# Antibody Fv variants against an Actinomycetes Rieske protein

The target was a Rieske domain-containing protein from Actinomycetes, possibly one domain of the full chain. The site was an acidic surface formed by strands, loops and short helical stretches.

Target sequence: MSDTEEGWCALTDASEVEEDDVVCVNLRGHAYAVFNIGGDYYVTDDCCTHQEASLSEGYVQDDTVECPRHQGVFHIPTGKAMGPPLTRPLRVHQARVDHGKVWVRVSE

Starting Fv: VH: QVQLVQSGAEVKKPGASVKVSCKAFGYTFTHYYIHWVRQAPGQGLEWVGWIDASSGDTNYAQKFQGRVTMTRDTSISTAYMELSRLRSDDTAVYYCARSKHTRHRMSIWGQGTMVTVSS VL: DIQMTQSPSSVSASVGDRVTIACRASESIRNFLNWYQQRPGKAPQLLIYAASKLRSGVPSRFSGSGSGTDFTLTINSLQPEDFATYYCQQSYSSTGTFGGGTKLEIK

Here is the predicted structure of the unmutated complex.
């Protein structure tokens, strides 16, 4: 039950993230956005690449999230910026669900 | 199990105040907003306001400005709504409900608290 | 505040009927429209969010449609447990306004 097994760290219980929703989790000084998209979990940076807004405060629709500040849209599974004003993709982290928790792979 | 459990029914006289509690179970209380919604007998749902459980920031419907106060105690995962200078038309069931953000649906509701204001 | 108008205010129907309930916003709310079901004496329960997304566990006979200002809840093949009051609610603004409700009664 270690949160550091082979570079994996526990972020949150899977039940904390409602279907078609997102939560913010801070781990070791970094903010992550944890998405539940139709029962599949994805983890990205929480900071929008445009103007540093929090994506966990945005609106999830299907497999996209709308940034709360400028309504820019990212594709959650790939991090692809879906048009203006966004120009840079969102970082998507390796993630898994195990024993009811969402885990992220942390680079050393 | 995720749930919201509210305090019991209240009977008050006009001019009094009432404070209703809403205790959260099964989730991280400070990650969500708590809304308060009331329903007078035979009437529809009326939004009263919300509190951000993390910051304590509030937003009230204009109708209730100056009479409603929403607070929370994060140490016991409990939100409160206090309504002052009660009138007979404040008689209603008062519900609390959770949402992730203000633009979000209210996915979990408390059982409701009947507040009766009569002389 | 954004005004939400529901119609009809009540409808009588039989088990097996198809019922459609309308909800109109006074200005565009995009797809930030939720539907709640309230059975007599019970708290409201979320039925549909984002105009058309069914909450997990909600039967497929329920459907929602619309965007902008005009929205519809449809119930196909009514069941006895569907006789309840239905509310739309906009969550586009920070004030969360409800429609007046539609009471669905058995004929």
């Amino acid at each position: 039950m270690s949160d550091t097994e082979e570079g994996w760290c526990a972020l949150t219980d899977a039940s904390e993230v409602e279907e078609d929703d997102v939560v913010c989790v801070n781990l070791r000084g970094h903010a992550y956005a944890v998405f539940n998209i139709g029962g599949d979990y994805y983890v990205t940076d929480d900071c929008c690449t445009h103007q540093e807004a929090s994506l966990s405060e945005g609106y999830v629709q299907d497999d996209t999230v709308e940034c709360p500040r400028h309504q820019g849209v990212f594709h959650i599974p790939t991090g692809k910026a879906m048009g203006p004003p966004l120009t840079r993709p969102l970082r998507v982290h390796q993630a898994r669900v195990d024993h009811g928790k969402v885990w992220v792979r942390v680079s050393e | 199990q995720v749930q919201l459990v509210q305090s019991g029914a209240e009977v008050k006289k006009p001019g009094a105040s009432v404070k209703v509690s809403c205790k959260a179970f099964g989730y991280t209380f400070t990650h969500y907003y708590i809304h308060w919604v009331r329903q007078a007998p035979g009437q529809g749902l009326e939004w009263v306001g919300w509190i951000d459980a993390s910051s304590g920031d509030t937003n009230y419907a204009q109708k209730f400005q100056g009479r409603v106060t929403m607070t929370r105690d994060t140490s016991i995962s409990t939100a409160y709504m206090e309504l002052s200078r009660l009138r007979s038309d404040d008689t209603a069931v008062y519900y609390c409900a959770r949402s992730k953000h203000t633009r979000h649906r209210m996915s979990i509701w408390g059982q409701g608290t009947m507040v009766t204001v009569s002389s | 505040d954004i005004q939400m108008t529901q119609s009809p205010s009540s409808v009588s129907a039989s088990v097996g009927d198809r019922v459609t309930i309308a909800c109109r916003a006074s200005e565009s709310i995009r797809n930030f429209l939720n539907w709640y079901q309230q059975r007599p004496g019970k708290a409201p329960q979320l039925l549909i969010y984002a105009a058309s997304k069914l909450r997990s566990g909600v039967p497929s006979r329920f459907s929602g449609s619309g965007s902008g200002t005009d929205f519809t809840l449809t119930i196909n093949s009514l069941q006895p447990e569907d006789f309840a009051t239905y509310y739309c609610q906009q969550s586009y603004s920070s004030t969360g306004t409800f429609g007046g409700g539609t009471k669905l009664e058995i004929k």

Whether a mutation strengthened or weakened binding was a computed prediction, as was every structure, and neither was checked by measurement. Numbering ran sequentially along each chain, with binder residues marked VH or VL. Each trial was made on the best design so far, called the template, and compared with it.

## CDR-H3 and the VL framework at the acidic loop

Trial 1 made VH R105S, removing an arginine that hydrogen-bonded to the backbone of target Glu19. The predicted call: worse. The variant could not be placed reliably on the target. Serine probably lacked the reach and positive charge suited to this acidic loop.

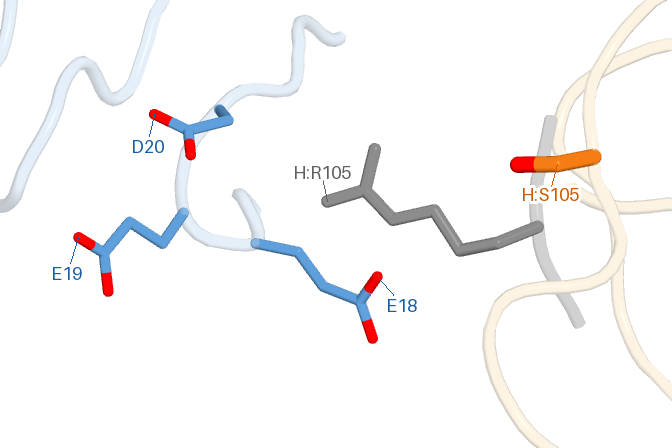
VH R105S beside target Glu18, Glu19 and Asp20, with the old side chain gray, the new one orange and target residues blue. Here and below, any dashes link polar atoms that lie close in one sampled model; the text counts only contacts that most of the models share.

In trial 2, VH R105H modified the same contact with the target Glu19 backbone, and predicted affinity fell. The binding pose was again uncertain. Histidine can donate a hydrogen bond, but it is shorter and mostly neutral, which may have made it a poor substitute.

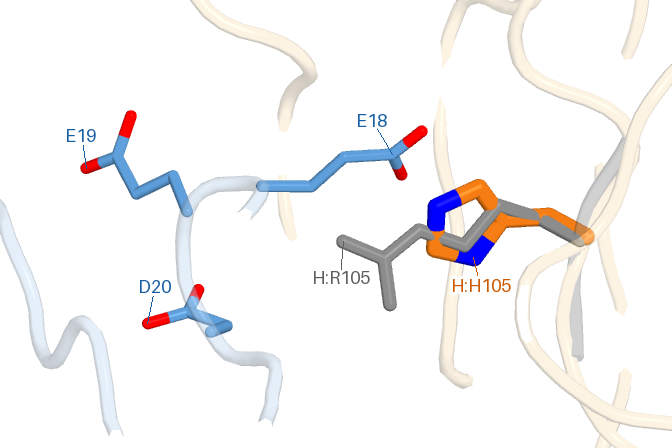
VH R105H laid onto the template's pose, near target Glu18, Glu19 and Asp20.

Trial 3, VL Y49F, changed a framework tyrosine that lay against target Asp20 and hydrogen-bonded to it. Versus the template, the variant was predicted to bind more weakly. No dependable pose emerged, but the only group removed was the hydroxyl, suggesting that the aspartate needed a polar partner.

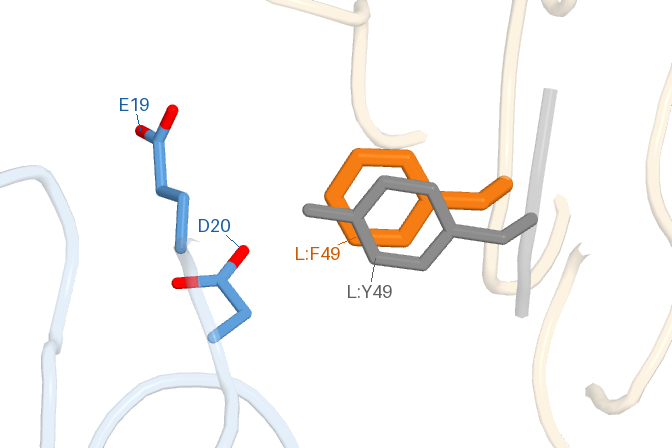
VL Y49F beside target Glu19 and Asp20.

Trial 4 replaced that same partner of target Asp20 through VL Y49K. The computed call: no real difference, so the tyrosine stayed. The lysine packed against Asp20 and formed a salt bridge with it, while VH His104 lost its hydrogen bond and packing with target Asp21. Gain and loss may have cancelled.

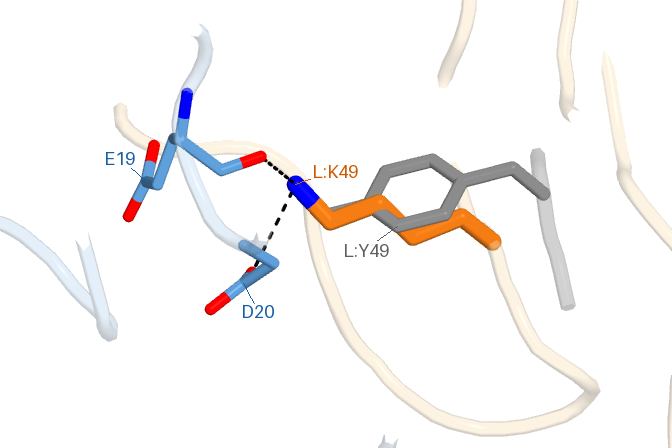
VL Y49K beside target Glu19 and Asp20.

## CDR-H1, CDR-H3 and the CDR-L2 region

Trial 5 altered the binder through VH T28Y, where threonine had only grazed target Glu16, and modelled affinity dropped. The complex was too uncertain to assign new contacts. A large ring may have been hard to accommodate, though the faint original contact explained little.

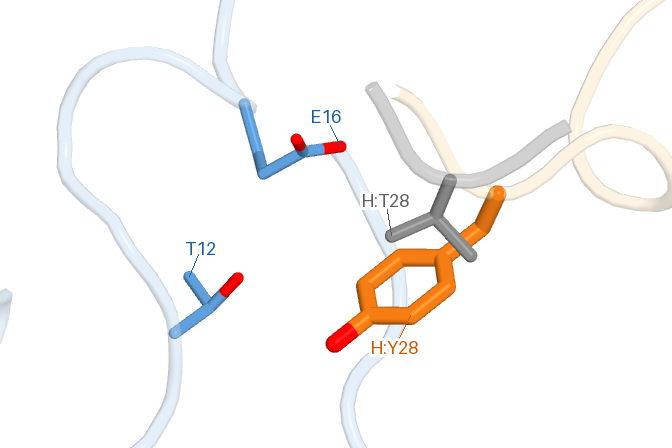
VH T28Y near target Thr12 and Glu16.

Trial 6, VH K100L, replaced a lysine resting against target Asp21 and Val23. Compared with the template, the variant was expected to bind more weakly. It had no well-defined pose. A branched, wholly nonpolar side chain was plausibly a poor neighbour for the aspartate's carboxylate.

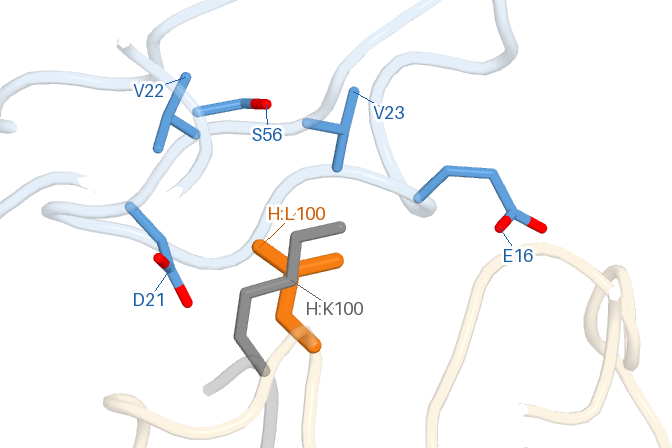
VH K100L among target Glu16, Asp21, Val22, Val23 and Ser56.

Trial 7, VH R105A, cut the arginine bonded to the target Glu19 backbone down to a methyl group. The predicted call: worse. The binder's placement was unresolved, but the result agreed with serine and histidine in suggesting a need for a long, positive hydrogen-bond donor.

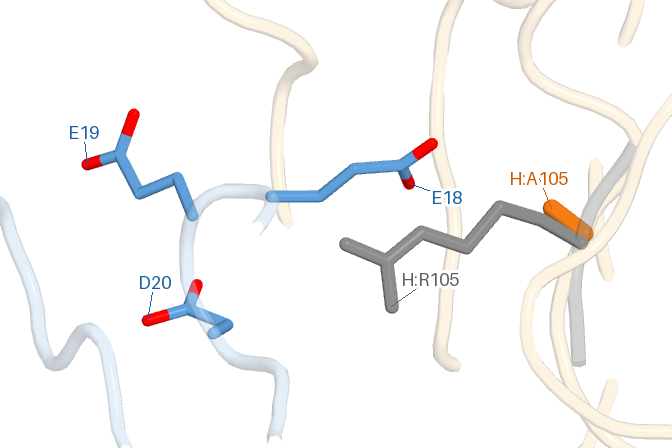
VH R105A laid onto the template's pose, near target Glu18, Glu19 and Asp20.

Trial 8 introduced VL A50R at a CDR-L2 position with no consistent target contact, and computed affinity fell. No trustworthy geometry was available to explain why. Arginine may have been too bulky here, despite a charge complementary to the surface.

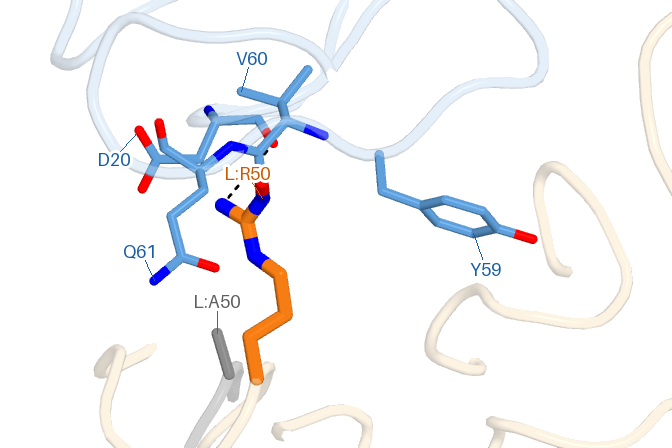
VL A50R near target Asp20, Tyr59, Val60 and Gln61.

Trial 9, VH S107Q, lengthened a side chain that hydrogen-bonded to target Glu18. Set against the template, this was a weaker binder in the prediction. Its pose remained doubtful. Glutamine perhaps carried its donor group too far out to reproduce serine's short-range bond.

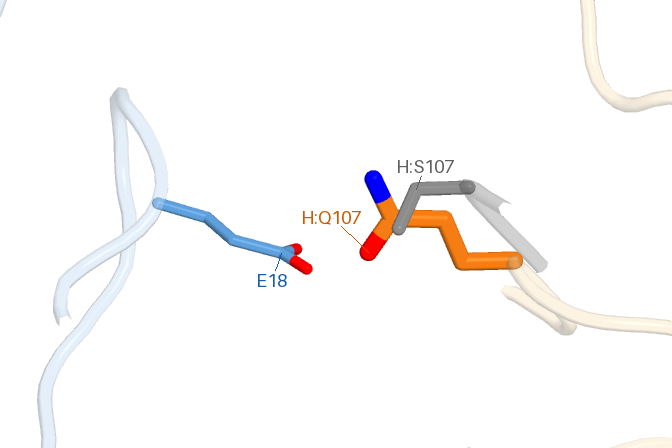
VH S107Q beside target Glu18.

Trial 10, VL Y49R, returned to the tyrosine that packed and hydrogen-bonded with target Asp20. The modelled call: worse, leaving the starting design as the template. New contacts could not be read with confidence. Since lysine had been tolerated, arginine's broad guanidinium group was a likelier problem than its charge.

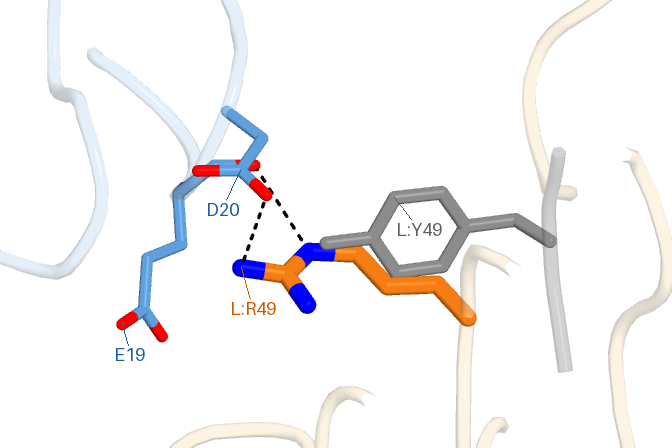
VL Y49R beside target Glu19 and Asp20.

## CDR-H3 between target Asp21 and Glu57

Trial 11 made VH H101N, where histidine had hydrogen-bonded to the backbone of target Ser56 and leaned against Glu57. With this mutation, predicted affinity rose, and the variant became the template. Asparagine bonded to the backbone of target Glu57 and Gly58 and packed against Tyr59. Its compact amide probably matched this stretch of backbone better than the ring had.

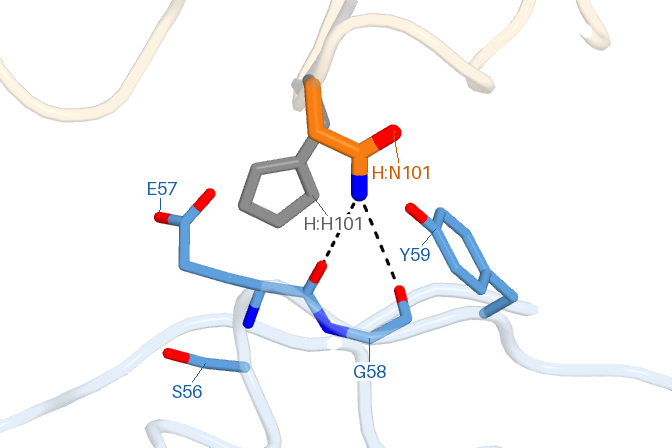
VH H101N beside target Ser56, Glu57, Gly58 and Tyr59.

Trial 12 made VH K100S. In the current template, the lysine lay against target Asp21 and Val23 and also formed a salt bridge with Glu57. Versus that template, the variant was predicted to bind far more tightly, and it was carried forward.

Serine hydrogen-bonded to target Asp21. VH Thr28 and His31 gained hydrogen bonds to target Glu16, and VH Tyr32 settled against target Val23, although VH Arg103 lost its packing with target Tyr59. A small polar residue apparently satisfied the aspartate while letting CDR-H1 approach, neither of which leucine was likely to do.

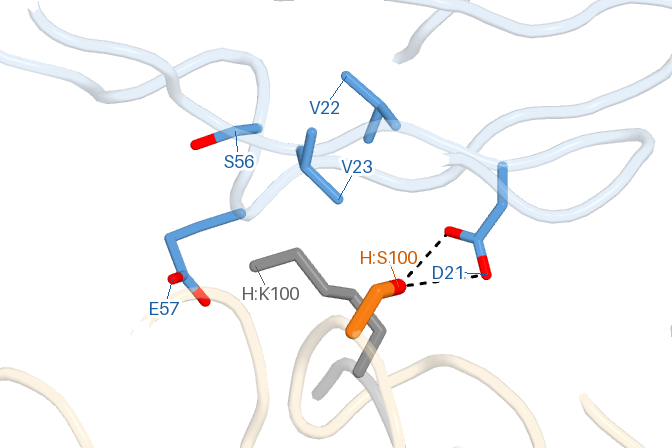
VH K100S among target Asp21, Val22, Val23, Ser56 and Glu57.

## CDR-L1 at target Tyr59

Trial 13, VL N31E, replaced an asparagine that hydrogen-bonded to target Tyr59 and Gln61 and packed against the tyrosine. The predicted call: about the same, and the mutation was not kept. Glutamate only brushed those residues, suggesting that the asparagine's contacts had contributed little overall.

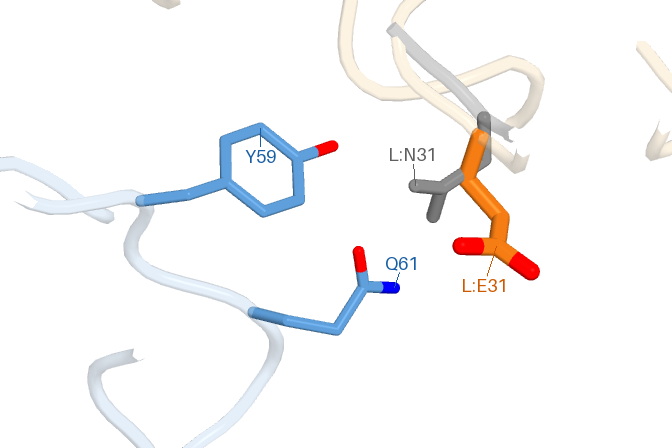
VL N31E near target Tyr59 and Gln61.

Trial 14 modified the binder through VL F32I, at a phenylalanine packed against target Tyr59, and computed affinity rose. This variant became the template. Isoleucine preserved the packing, and VH Arg103 regained its own contact with that tyrosine. The smaller hydrophobic side chain may have left room for both chains to engage the ring.

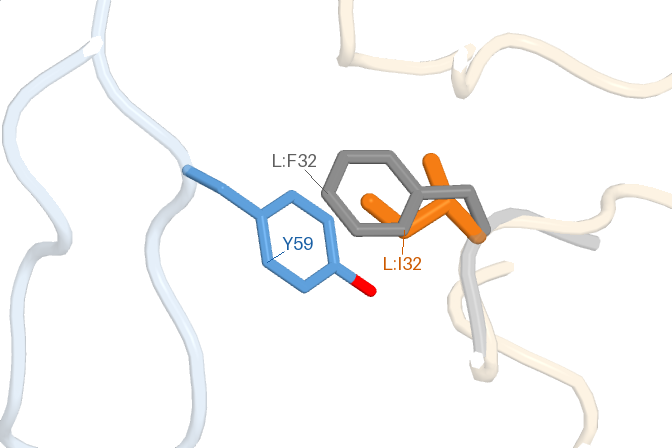
VL F32I beside target Tyr59.

## CDR-H3 along target Glu18 to Asp21

Trial 15 made VH H104Y. The histidine had hydrogen-bonded to target Asp21 and the Val60 backbone, while packing against both residues and Tyr59. Relative to the template, the variant was predicted to bind far more weakly.

Tyrosine retained the packing and backbone bond but lost the hydrogen bond to target Asp21, and VH Tyr32 came away from target Val23. Histidine seemed to have the size and nitrogen placement to bridge these segments of the target, which the longer phenol could not reproduce.

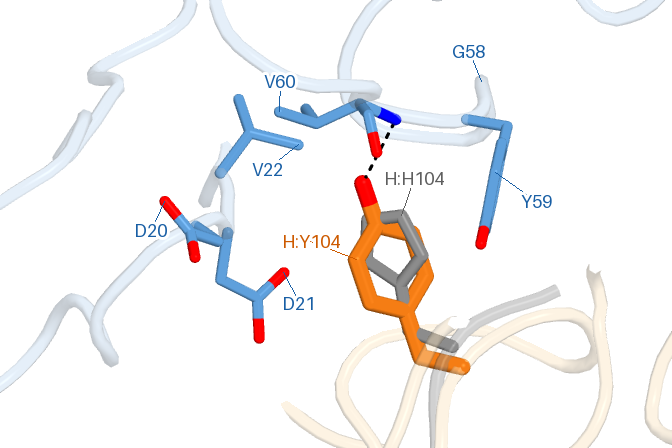
VH H104Y among target Asp20, Asp21, Val22, Gly58, Tyr59 and Val60.

Trial 16, VH R105D, reversed the charge of an arginine that now bonded to the backbone of target Glu19 and Asp20, and both packed and formed a salt bridge with Asp21. The computed call: worse.

The new aspartate sat close to the like charge of target Glu18, and VH Ser100 lost its bond to target Asp21. VH Asn101 traded contacts with target Ser56 and Glu57 for bonds to Asp21 and Val22, while VH Tyr32 gained one to the target Glu18 backbone. Repulsion and the missing arginine contacts probably outweighed these new bonds.

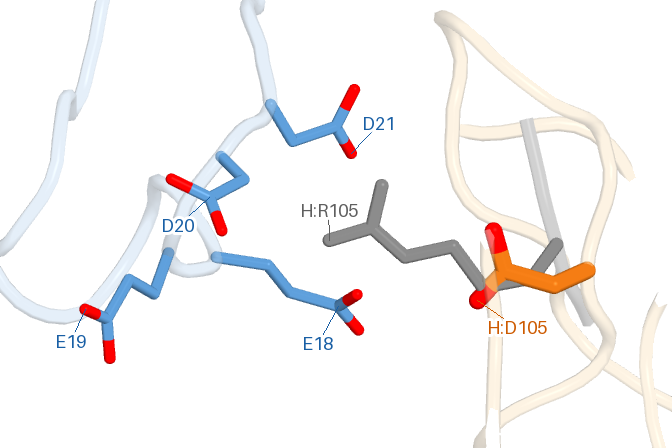
VH R105D beside target Glu18, Glu19, Asp20 and Asp21.

Trial 17 applied VH S107T to the serine hydrogen-bonded to target Glu18, and predicted affinity held roughly steady, so serine was retained. Threonine kept the bond and added packing against the glutamate. Unlike glutamine, it offered a hydroxyl close to the backbone, which appeared to be what mattered.

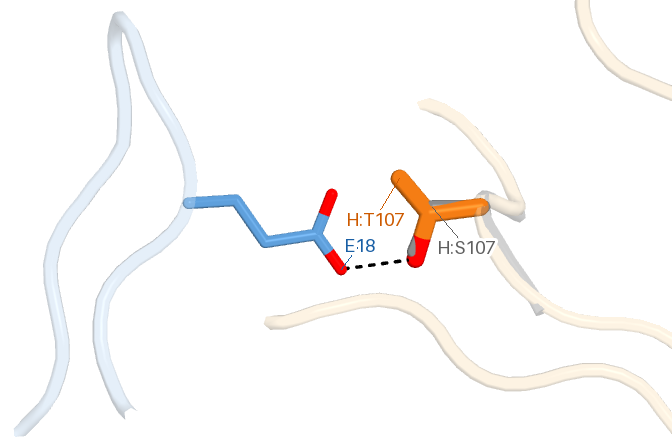
VH S107T beside target Glu18.

## The interface as a whole

The best design carried VH H101N, VH K100S and VL F32I. It was predicted to bind far better than the start, with a confidently modelled interface.

Final Fv: VH: QVQLVQSGAEVKKPGASVKVSCKAFGYTFTHYYIHWVRQAPGQGLEWVGWIDASSGDTNYAQKFQGRVTMTRDTSISTAYMELSRLRSDDTAVYYCARSSNTRHRMSIWGQGTMVTVSS VL: DIQMTQSPSSVSASVGDRVTIACRASESIRNILNWYQQRPGKAPQLLIYAASKLRSGVPSRFSGSGSGTDFTLTINSLQPEDFATYYCQQSYSSTGTFGGGTKLEIK

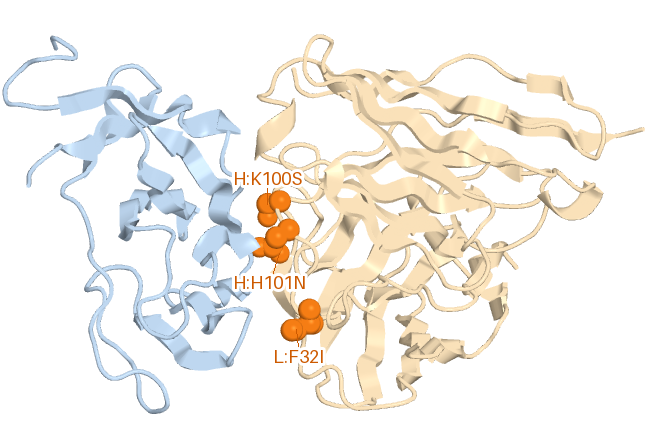
The final complex, with the target pale blue, the binder pale orange and side chains differing from the start as orange spheres.

The predictions favored hydrogen-bond donors and well-placed positive charges along the target's acidic loop. VH Arg98 and a small hydroxyl residue at VH 107 met target Glu18, while tyrosine or lysine at VL 49 met Asp20. Target Asp21 was best served by a small polar serine at VH 100, a bridging histidine at VH 104 and a long, positive arginine at VH 105.

On the neighbouring segment, they favored a compact amide at VH 101 for the target backbone, and isoleucine over phenylalanine at VL 32 for target Tyr59. Around this core, CDR-H1 held target Glu16, VL Lys53 paired with target Asp62, and VL Arg30 and VH Arg103 paired with target Glu66, though those salt bridges were never varied.

The predictions argued against negative or shorter neutral residues at VH 105, nonpolar replacements at VH 100 or VL 49, and large additions of bulk at VH 28, 104 or 107. They also disfavored arginine at VL 49 or 50: even on this acidic surface, fit and hydrogen-bond geometry appeared to count for more than extra positive charge.